The nanobody studied here covers a mostly helical surface of the lineage-specific thermal regulator protein, together with neighbouring loops and strands. Every structure and every effect on binding below is computed, with none measured.

Target sequence: MPTKRQDSDRVALLQGTLDLLILKTLVLGPHHGQGMARTIQRQSEDAFSVDHGSLYLALQRLEDKGWITGRWGASENNRRARFYTLTRQGRAQLGEKATEWRKLARAIALILGPELGEAD

Starting nanobody: QVQLQESGGGLVQAGGSLRLSCAASGYTDSIDMMGWYRQAPGKEREFVAAISSSGRTYYADSVKGRFTISRDNAKNTVYLQMNSLKPEDTAVYYCAAFDFDEYWEEYWGQGTQVTVSS

Predicted starting complex, target first:
Amino acid sequence: MPTKRQDSDRVALLQGTLDLLILKTLVLGPHHGQGMARTIQRQSEDAFSVDHGSLYLALQRLEDKGWITGRWGASENNRRARFYTLTRQGRAQLGEKATEWRKLARAIALILGPELGEAD
Amino acid sequence: QVQLQESGGGLVQAGGSLRLSCAASGYTDSIDMMGWYRQAPGKEREFVAAISSSGRTYYADSVKGRFTISRDNAKNTVYLQMNSLKPEDTAVYYCAAFDFDEYWEEYWGQGTQVTVSS
């Protein structure tokens, strides 16, 4: 089944990594949840599959920590979307997490060296 | 317009088991995830477990290995099997349902009391 094969080819998203990506997305301005999922998938060139349940639960966690804050947007046909914005504490956490991730990525790249499949 | 009806709460001794049920009715075709939250006296409501329409499950760390969420799609009903219960699990348990459209609508039940005595 092509759909299952495509899902298995995607990079697994660790919980701490999803938090980092959410915080980074909100630097550009307020987002509602579906827009965030779409942005993360597009900007990663579909390397990440962001399931909405995982995203929703991560947003609850980040809001509970005070790193983001949610507001209801303008009502249309008695429907409202919840928009999230990055707090000052959340900006600080983004900086720390991004720095730690970059250190990890650099260390792994040094150990792996040139790609194994790129022999001359 | 989704209504949620919880059942199965009660009093149980530590180490015991309970099974909660939550039946959804109304416009249920758009529900993408259903789950359970709990609120102990003087504390904020916290996530317990959820299951998506595709069958993917999510658990809070405090309940992993002890609680199992399951779903009967034909009945729009979710179940929470709670084993190895501890006094810390005492809370009002709320069923929730989520529609992950552009608005991410939430629906909540009235809650059912679970009390675990030591």
């Amino acid at each position: 089944m092509p759909t299952k094969r495509q899902d298995s080819d995607r990079v697994a998203l660790l919980q701490g990594t999803l938090d980092l990506l959410i915080l980074k997305t909100l630097v550009l301005g307020p987002h509602h949840g579906q827009g965030m999922a779409r942005t993360i998938q597009r900007q990663s060139e579909d390397a990440f599959s962001v399931d909405h349940g995982s995203l929703y639960l991560a947003l609850q966690r980040l809001e509970d920590k005070g790193w983001i804050t949610g507001r209801w947007g303008a009502s249309e046909n008695n429907r409202r979307a919840r928009f999230y914005t990055l707090t000052r504490q959340g900006r600080a956490q983004l900086g720390e997490k991004a720095t730690e991730w970059r250190k990890l990525a650099r260390a792994i790249a040094l150990i792996l060296g040139p790609e194994l499949g790129e022999a001359d | 317009q989704v209504q949620l009806q919880e059942s199965g709460g009660g009093l149980v001794q530590a180490g015991g088991s309970l099974r909660l049920s939550c039946a959804a009715s109304g416009y249920t075709d758009s529900i993408d995830m259903m789950g359970w939250y709990r609120q102990a006296p003087g504390k904020e409501r916290e996530f317990v477990a959820a299951i998506s329409s595709s069958g993917r499950t999510y658990y809070a760390d405090s309940v992993k290995g002890r609680f199992t969420i399951s779903r009967d799609n034909a009945k729009n009903t979710v179940y929470l099997q709670m084993n190895s219960l501890k006094p810390e699990d005492t809370a009002v348990y709320y069923c929730a349902a989520f529609d992950f459209d552009e608005y991410w609508e939430e629906y909540w039940g009235q809650g059912t009391q679970v009390t675990v005595s030591s």

Residues are numbered sequentially along each chain, without an antibody numbering scheme. Each candidate is made from, and compared with, the best design so far, called the template. Mutations are always in the binder, and target residues are identified as such.

## Candidate 1: position 98

Problem: Phe98 in CDR3 packs against target Tyr56. Is Phe98 to Tyr predicted to damage the interface?

Solution: Yes, binding likely suffers. No reliable pose emerges, so the cause is uncertain, but the added hydroxyl may be hard to accommodate in a nonpolar contact.

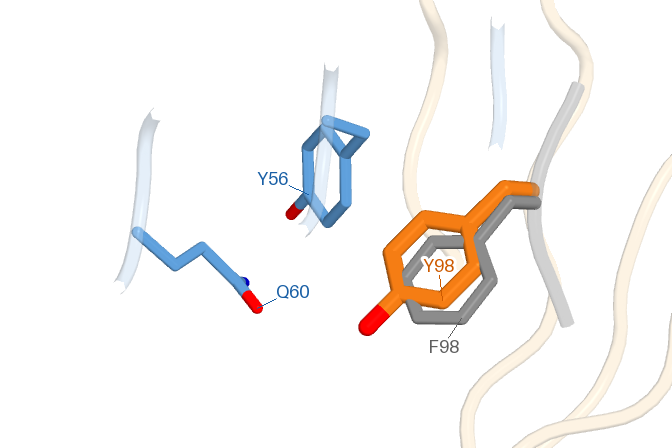
Phe98 to Tyr near target Tyr56 and Gln60, with the old side chain gray, the new one orange and target residues blue. These views use one predicted model apiece and draw its polar contacts as dashes; a bond that most other predictions lack is treated as absent in the text.

## Candidate 2: position 106

Problem: Glu106 in CDR3 hydrogen-bonds to target Tyr56. Does Glu106 to Gln weaken predicted binding?

Solution: Yes, it does, and the binder's placement becomes uncertain. A neutral amide probably accepts the tyrosine's hydrogen bond less well than a charged carboxylate.

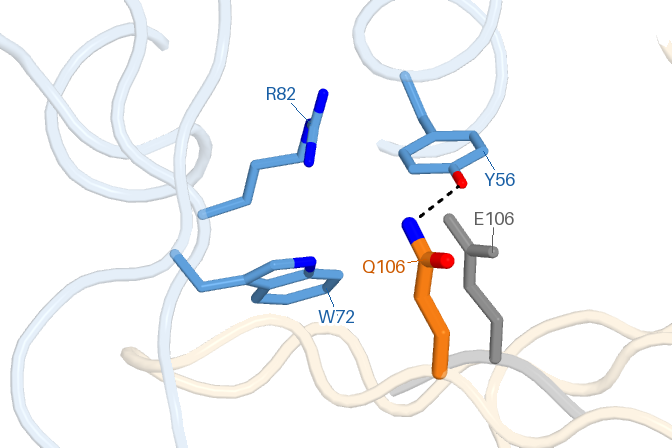
Glu106 to Gln near target Tyr56, Trp72 and Arg82.

## Candidate 3: position 105

Problem: Glu105 in CDR3 rests against target Arg79 and forms a salt bridge with it. Determine whether predicted binding rises after Glu105 to Ser.

Solution: No, it stays about flat, and the template is kept. Serine only grazes the arginine. The bridge may be dispensable because binder Asp101 also pairs with that residue.

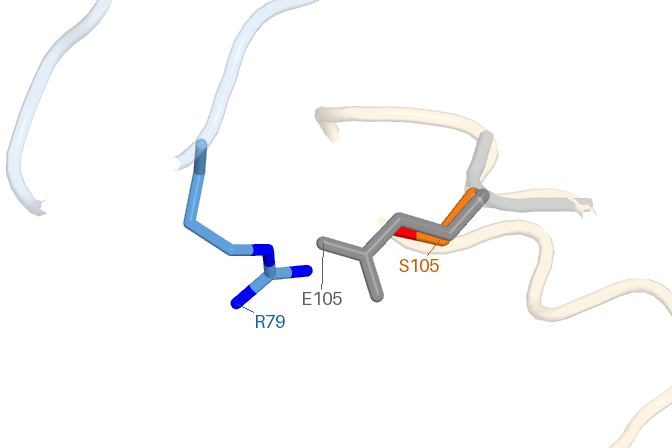
Glu105 to Ser beside target Arg79.

## Candidate 4: positions 58 and 98

Problem: Tyr58 in CDR2 hydrogen-bonds to target Asp51 and lies against target Gly53, Ser54 and Leu57, while Phe98 touches target Tyr56. Do Tyr58 to Thr and Phe98 to Leu together improve or worsen predicted binding?

Solution: They worsen it, leaving no dependable pose. Threonine is probably too short to replace the tyrosine, though this pair alone cannot assign blame.

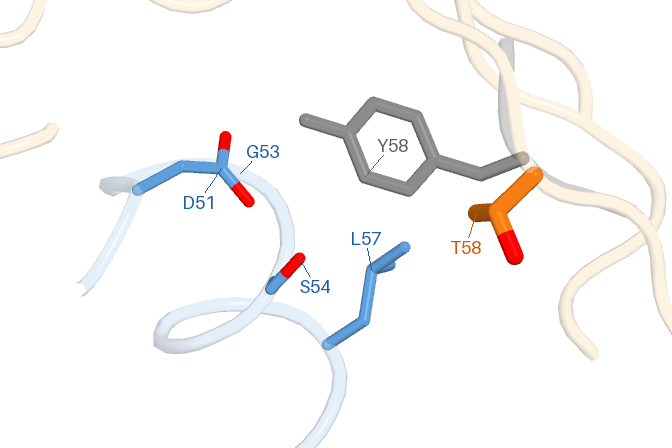
Tyr58 to Thr, laid onto the template's pose, with target Asp51, Gly53, Ser54 and Leu57.

## Candidate 5: positions 56 and 101

Problem: Arg56 in CDR2 packs and forms a salt bridge with target Asp51, and Asp101 in CDR3 pairs with target Arg79. Compare the template with a candidate carrying Arg56 to Lys and Asp101 to Trp: which is predicted to bind more tightly?

Solution: The template is. The candidate cannot be placed with confidence. Lysine keeps the charge but changes its geometry, tryptophan trades charge for bulk, and either could be responsible.

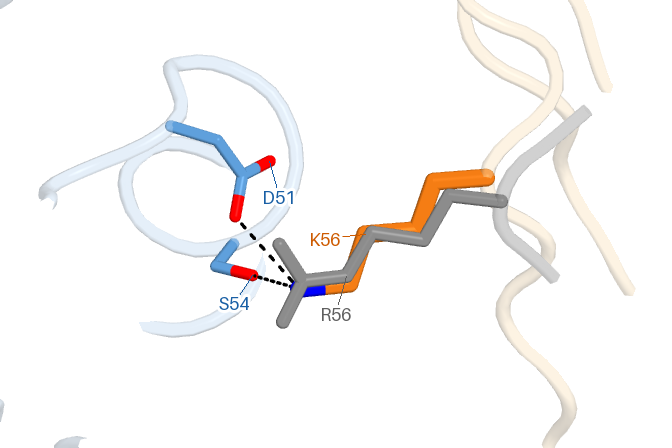
Arg56 to Lys near target Asp51 and Ser54.

## Candidate 6: position 58

Problem: Tyr58 offers its hydroxyl to target Asp51 and its ring to the adjoining helix. Would you expect Tyr58 to Lys to damage the interface?

Solution: Yes, binding likely suffers. Lysine still touches target Ser54 and Leu57 but loses Asp51 and Gly53, and binder Tyr103 leaves target Arg80. A flexible chain seems a poor substitute for a flat ring, even with a charge that could suit the aspartate.

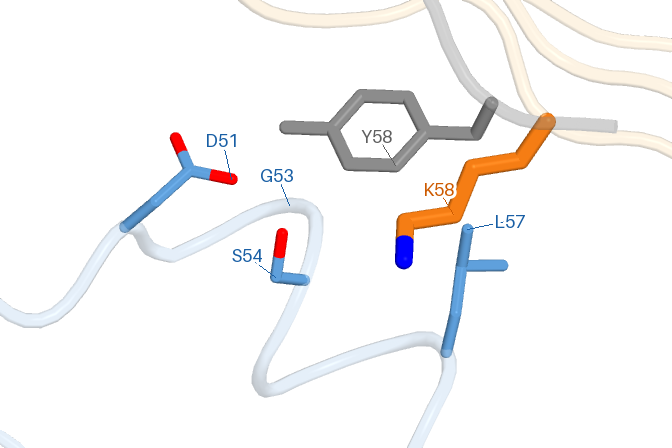
Tyr58 to Lys with target Asp51, Gly53, Ser54 and Leu57.

## Candidate 7: position 98

Problem: Phe98 sits against target Tyr56. Does Phe98 to Leu, on its own, weaken predicted binding?

Solution: No, it strengthens it, and this candidate becomes the template. Leucine keeps the contact, and binder Glu106 now packs against the same tyrosine. Binder Trp104 gains a hydrogen bond to target Gln34 while losing touch with target Leu59. A smaller hydrophobic side chain may let CDR3 settle better. The result also points to Thr58 as the liability in candidate 4.

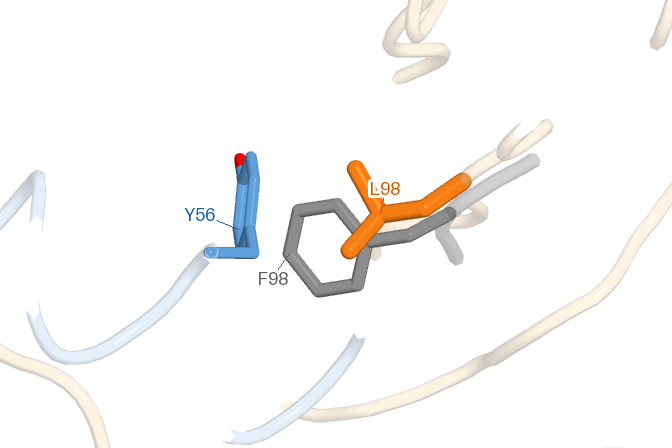
Phe98 to Leu beside target Tyr56.

## Candidate 8: position 58

Problem: Tyr58 spans target Asp51 and the helix surface around Leu57. Determine whether predicted binding rises after Tyr58 to Glu.

Solution: No, it falls. Glutamate touches target Leu57 and forms a salt bridge with target Arg61, but the pose shifts and binder Phe47 moves from target Leu57 to Gln60. The new bridge apparently cannot repay the lost ring and hydrogen bond.

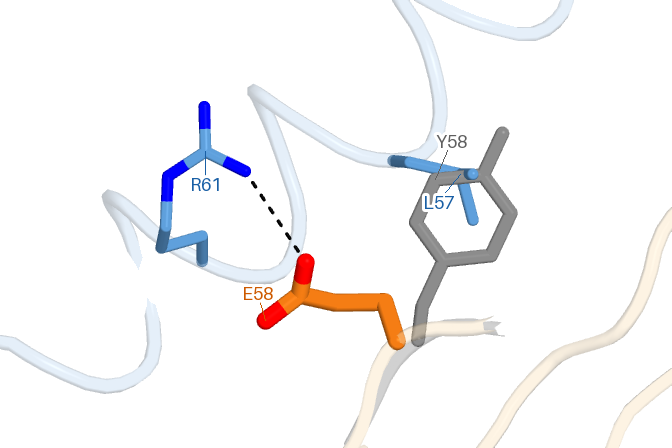
Tyr58 to Glu, with the old binder laid onto the new pose, near target Leu57 and Arg61.

## Candidate 9: position 57

Problem: Thr57 in CDR2 has no steady contact with the target. Can you tell whether Thr57 to Gln improves or worsens predicted binding?

Solution: It improves it, and Gln57 joins the template. Glutamine makes no lasting contact either, so the contacts do not explain the gain.

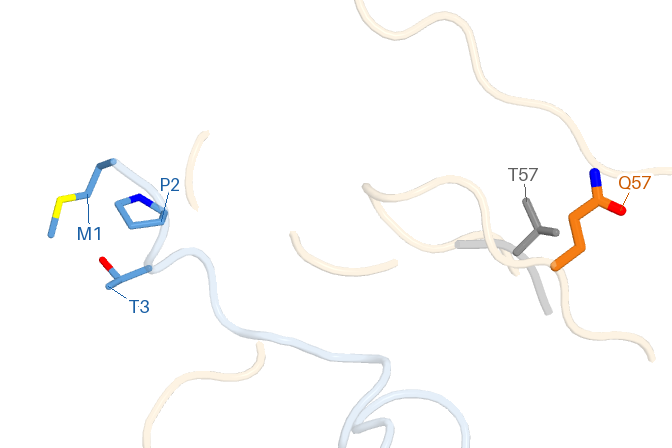
Thr57 to Gln with target Met1, Pro2 and Thr3.

## Candidate 10: positions 33 and 56

Problem: Met33 in CDR1 touches target Gly53, and Arg56 forms a salt bridge with target Asp51. Which is expected to bind more tightly, the template or a candidate with Met33 to Phe and Arg56 to Asn?

Solution: The candidate, so both mutations carry forward. Phe33 covers target Gly53, Tyr56 and Leu57, and Asn56 holds target Asp51 by a hydrogen bond, although binder Tyr58 loses target Ser54. Glycine leaves room on a helix for a ring to lie flat, which may help, but neither mutation is tested alone.

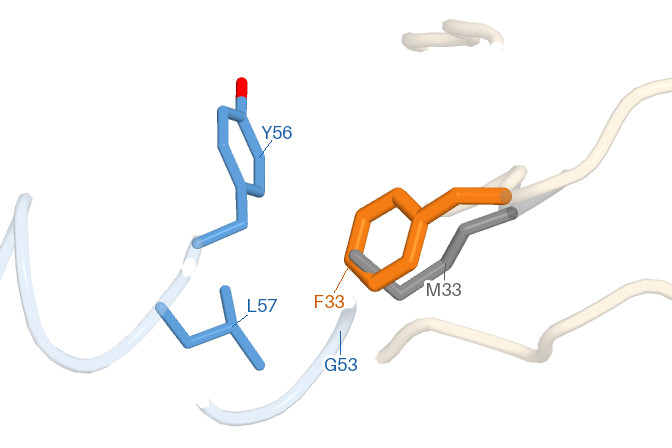
Met33 to Phe with target Gly53, Tyr56 and Leu57.

## Candidate 11: positions 58 and 98

Problem: Tyr58 hydrogen-bonds to target Asp51 and packs against it, Gly53 and Leu57, while Leu98 meets target Tyr56. Are Tyr58 to Ile and Leu98 to His predicted to damage the interface?

Solution: Yes, binding likely suffers badly, and no convincing pose remains. Isoleucine cannot make the hydrogen bond, and histidine brings a polar ring to a nonpolar contact. Both may contribute.

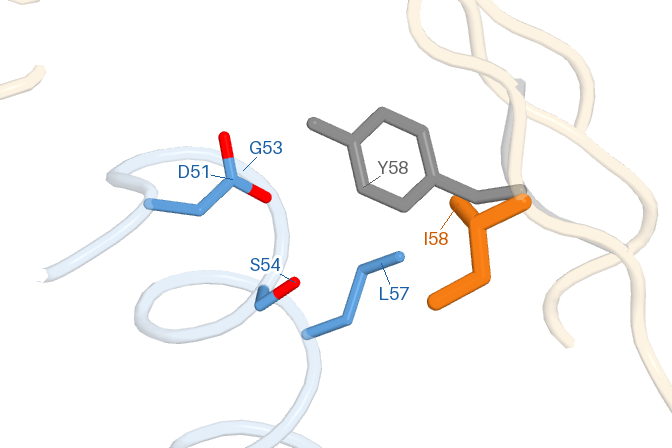
Tyr58 to Ile, laid onto the template's pose, with target Asp51, Gly53, Ser54 and Leu57.

## Candidate 12: position 104

Problem: Trp104 in CDR3 packs among target Gly33, Gln34, His52, Leu55 and Tyr56, and hydrogen-bonds to Gln34. Does Trp104 to Gln weaken predicted binding?

Solution: Yes, greatly. The pose shifts, with glutamine touching target Arg82 and hydrogen-bonding to target Tyr84. Binder Phe100 moves toward the vacated site, and binder Glu102 loses its hydrogen bonds to target His32. The large indole probably anchors the loop.

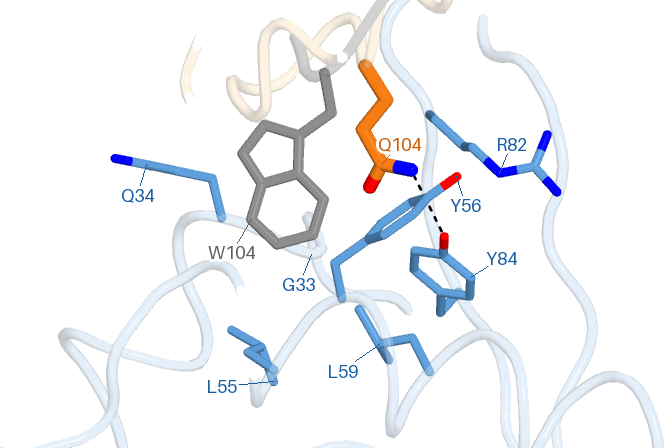
Trp104 to Gln with target Gly33, Gln34, Leu55, Tyr56, Leu59, Arg82 and Tyr84.

## Candidate 13: position 104

Problem: The template's Trp104 sits between the helices bearing target Gln34 and Tyr56. Determine whether predicted binding rises after Trp104 to Thr.

Solution: No, it falls sharply, with no trustworthy pose. Like glutamine, threonine presumably leaves too much of this site unfilled.

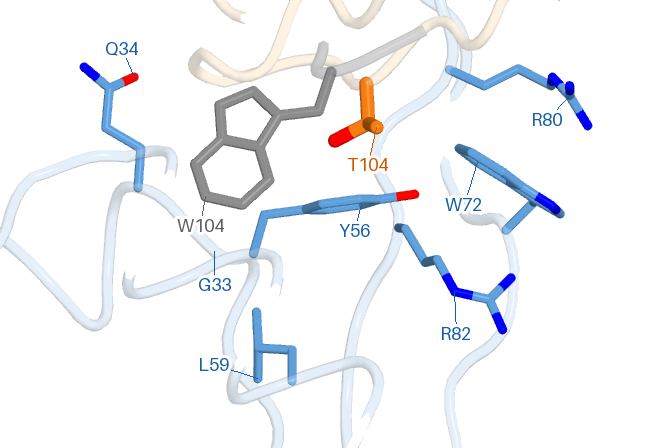
Trp104 to Thr with target Gly33, Gln34, Tyr56, Leu59, Trp72, Arg80 and Arg82.

## Candidate 14: position 100

Problem: Phe100 in CDR3 lies against target His52, Gly53 and Tyr56. Does Phe100 to Tyr improve or worsen predicted binding?

Solution: It worsens it considerably. Tyrosine keeps target His52 and makes a backbone hydrogen bond to target Gln34, but leaves Gly53 and Tyr56. Binder Asp99 gains a salt bridge to target Arg79, while binder Glu102 and Trp104 lose hydrogen bonds. The hydroxyl seems to displace the ring and disturb the loop.

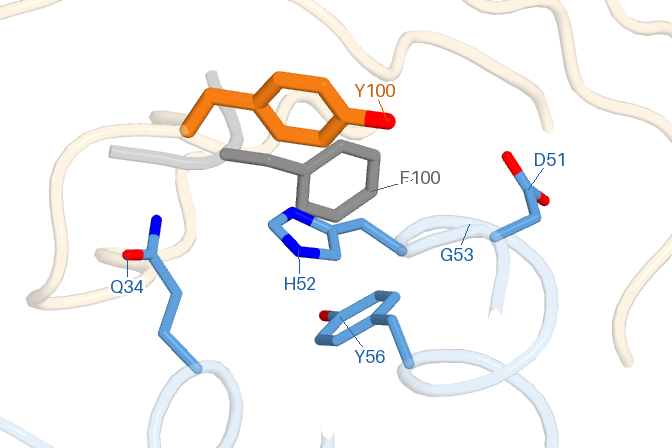
Phe100 to Tyr with target Gln34, Asp51, His52, Gly53 and Tyr56.

## Candidate 15: position 98

Problem: Leu98 packs against target Tyr56. Compare the template with Leu98 to Phe, which restores the starting residue: which is predicted to bind more tightly?

Solution: The template, by a wide margin. The candidate has no well-defined pose. With binder Phe33 now also against target Tyr56, there may be even less room for a ring here.

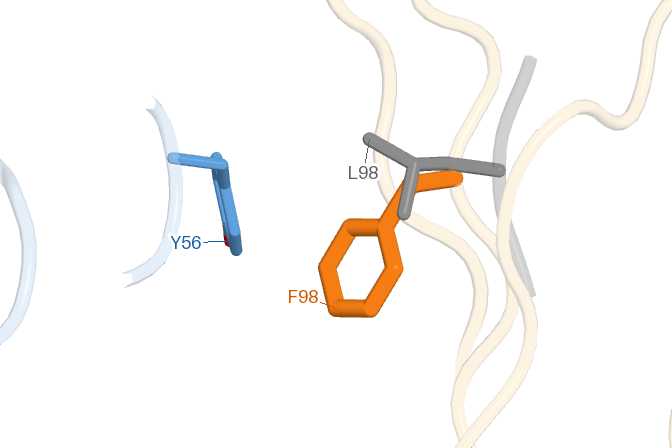
Leu98 to Phe beside target Tyr56.

## Candidate 16: positions 103 and 105

Problem: In this template, Tyr103 of CDR3 touches target Ser75, Asn77, Arg79 and Arg80 and hydrogen-bonds to Asn77, while Glu105 pairs with target Arg79. Would you expect Tyr103 to Phe with Glu105 to Tyr to damage the interface?

Solution: Yes, binding likely suffers severely, and the pose is unresolved. The pair removes a hydroxyl and a charge. Serine was tolerated at 105 earlier, so the lost hydroxyl or the added bulk seems a likelier cause.

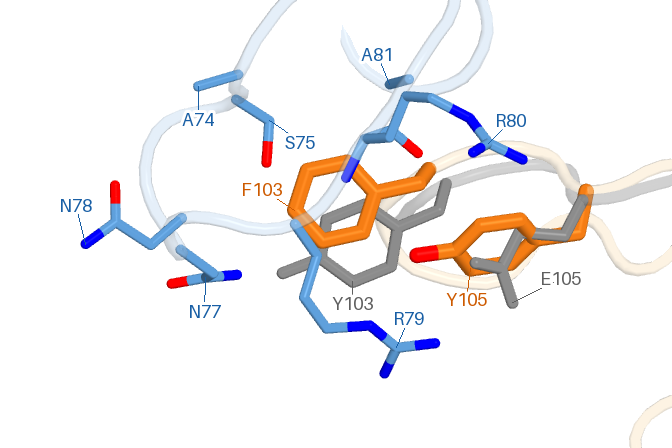
Tyr103 to Phe and Glu105 to Tyr, laid onto the template's pose, with target Ala74, Ser75 and Asn77 through Ala81.

## Candidate 17: position 98

Problem: Leu98 makes a nonpolar contact with target Tyr56. Does Leu98 to Gln weaken predicted binding?

Solution: Yes, markedly. Glutamine still packs against the tyrosine and even hydrogen-bonds to it, but binder Glu102 loses its hold on target His32. Burying an amide may cost more than the new bond returns.

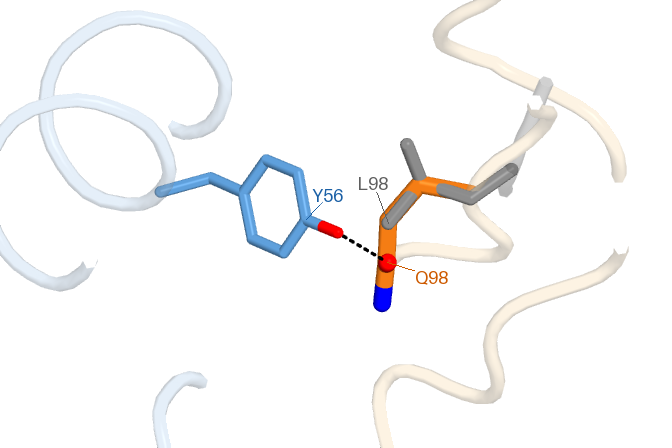
Leu98 to Gln beside target Tyr56.

## Candidate 18: positions 98 and 103

Problem: Leu98 touches target Tyr56, and Tyr103 lies along the target's strands, hydrogen-bonded to Asn77. Determine whether predicted binding rises after Leu98 to Arg with Tyr103 to Phe.

Solution: No, it drops steeply, and the binder has no credible placement. A long, charged residue probably fits poorly at 98, but its effect cannot be separated from that of the missing hydroxyl.

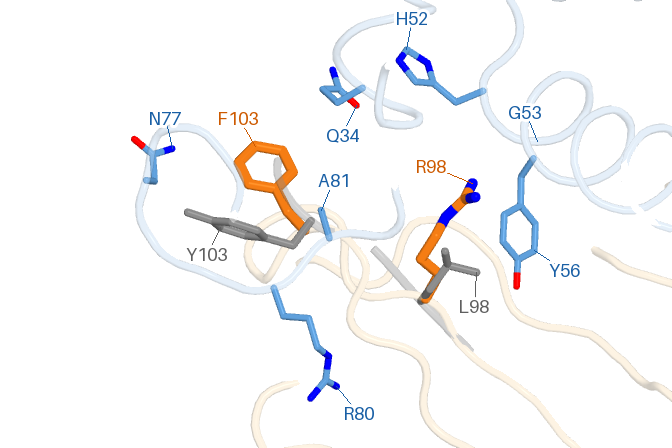
Tyr103 to Phe and Leu98 to Arg, laid onto the template's pose, with target Gln34, His52, Gly53, Tyr56, Asn77, Arg80 and Ala81.

## Candidate 19: positions 100 and 102

Problem: Phe100 covers target His52, Gly53 and Tyr56. Glu102 in CDR3 hydrogen-bonds to target His32, including through backbone, and forms a salt bridge with target Arg38. Do Phe100 to Met and Glu102 to Asn improve or worsen predicted binding?

Solution: They worsen it greatly, and no reliable pose appears. Methionine lacks the flat ring, asparagine lacks the charge and reach, and either loss could matter.

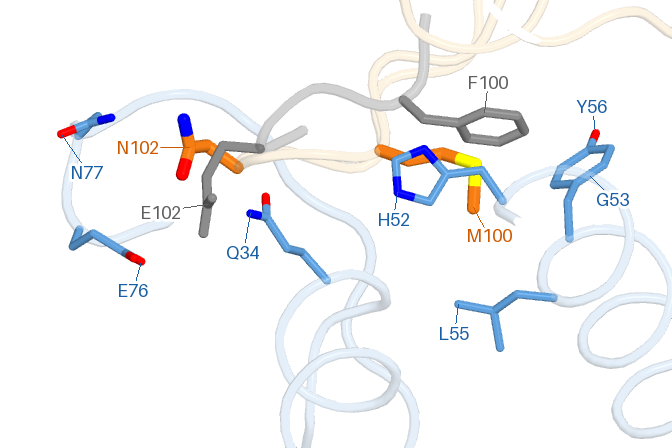
Phe100 to Met and Glu102 to Asn with target Gln34, His52, Gly53, Leu55, Tyr56, Glu76 and Asn77.

## What the target wants

The best design is candidate 10, which carries Met33 to Phe, Arg56 to Asn, Thr57 to Gln and Phe98 to Leu. It has a confidently modelled interface and is predicted to bind far better than the start.

Final nanobody: QVQLQESGGGLVQAGGSLRLSCAASGYTDSIDFMGWYRQAPGKEREFVAAISSSGNQYYADSVKGRFTISRDNAKNTVYLQMNSLKPEDTAVYYCAALDFDEYWEEYWGQGTQVTVSS

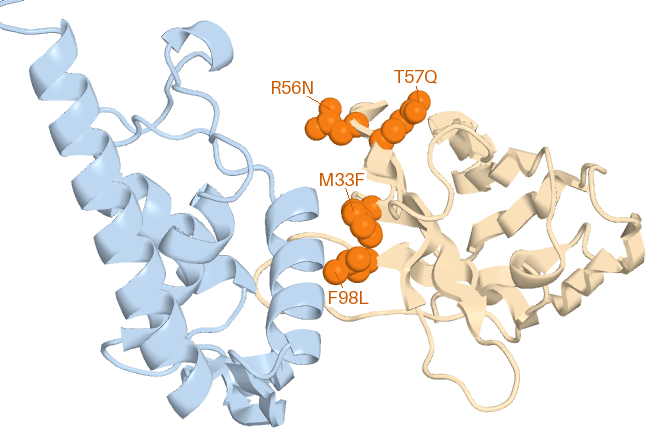
The final complex, with the target pale blue, the binder pale orange and side chains that differ from the start as orange spheres.

The predictions favor close hydrophobic packing on the target helix running from His52 to Gln60. On the binder, that means tryptophan at 104, phenylalanine at 100, a compact nonpolar leucine at 98 and a tyrosine at 58 that also reaches target Asp51. Phe33 and Asn56 are favored as a pair, and Gln57 for no evident reason. Framework Tyr37 and Phe47 meet target Gln60 and Leu57 but are never varied.

Around this core, the predictions favor keeping binder Glu106 against target Tyr56. Binder Glu102, facing target His32 and Arg38, and Tyr103, facing target Asn77, also look worth keeping, although they are changed only alongside other residues. The salt bridge from binder Glu105 looks optional, at least in the starting design.

The models disfavor small polar residues at 104, rings or polar groups at 98, a hydroxyl at 100 and charged replacements at 58. On this surface, a new hydrogen bond or salt bridge is not predicted to compensate for disturbing the core's fit.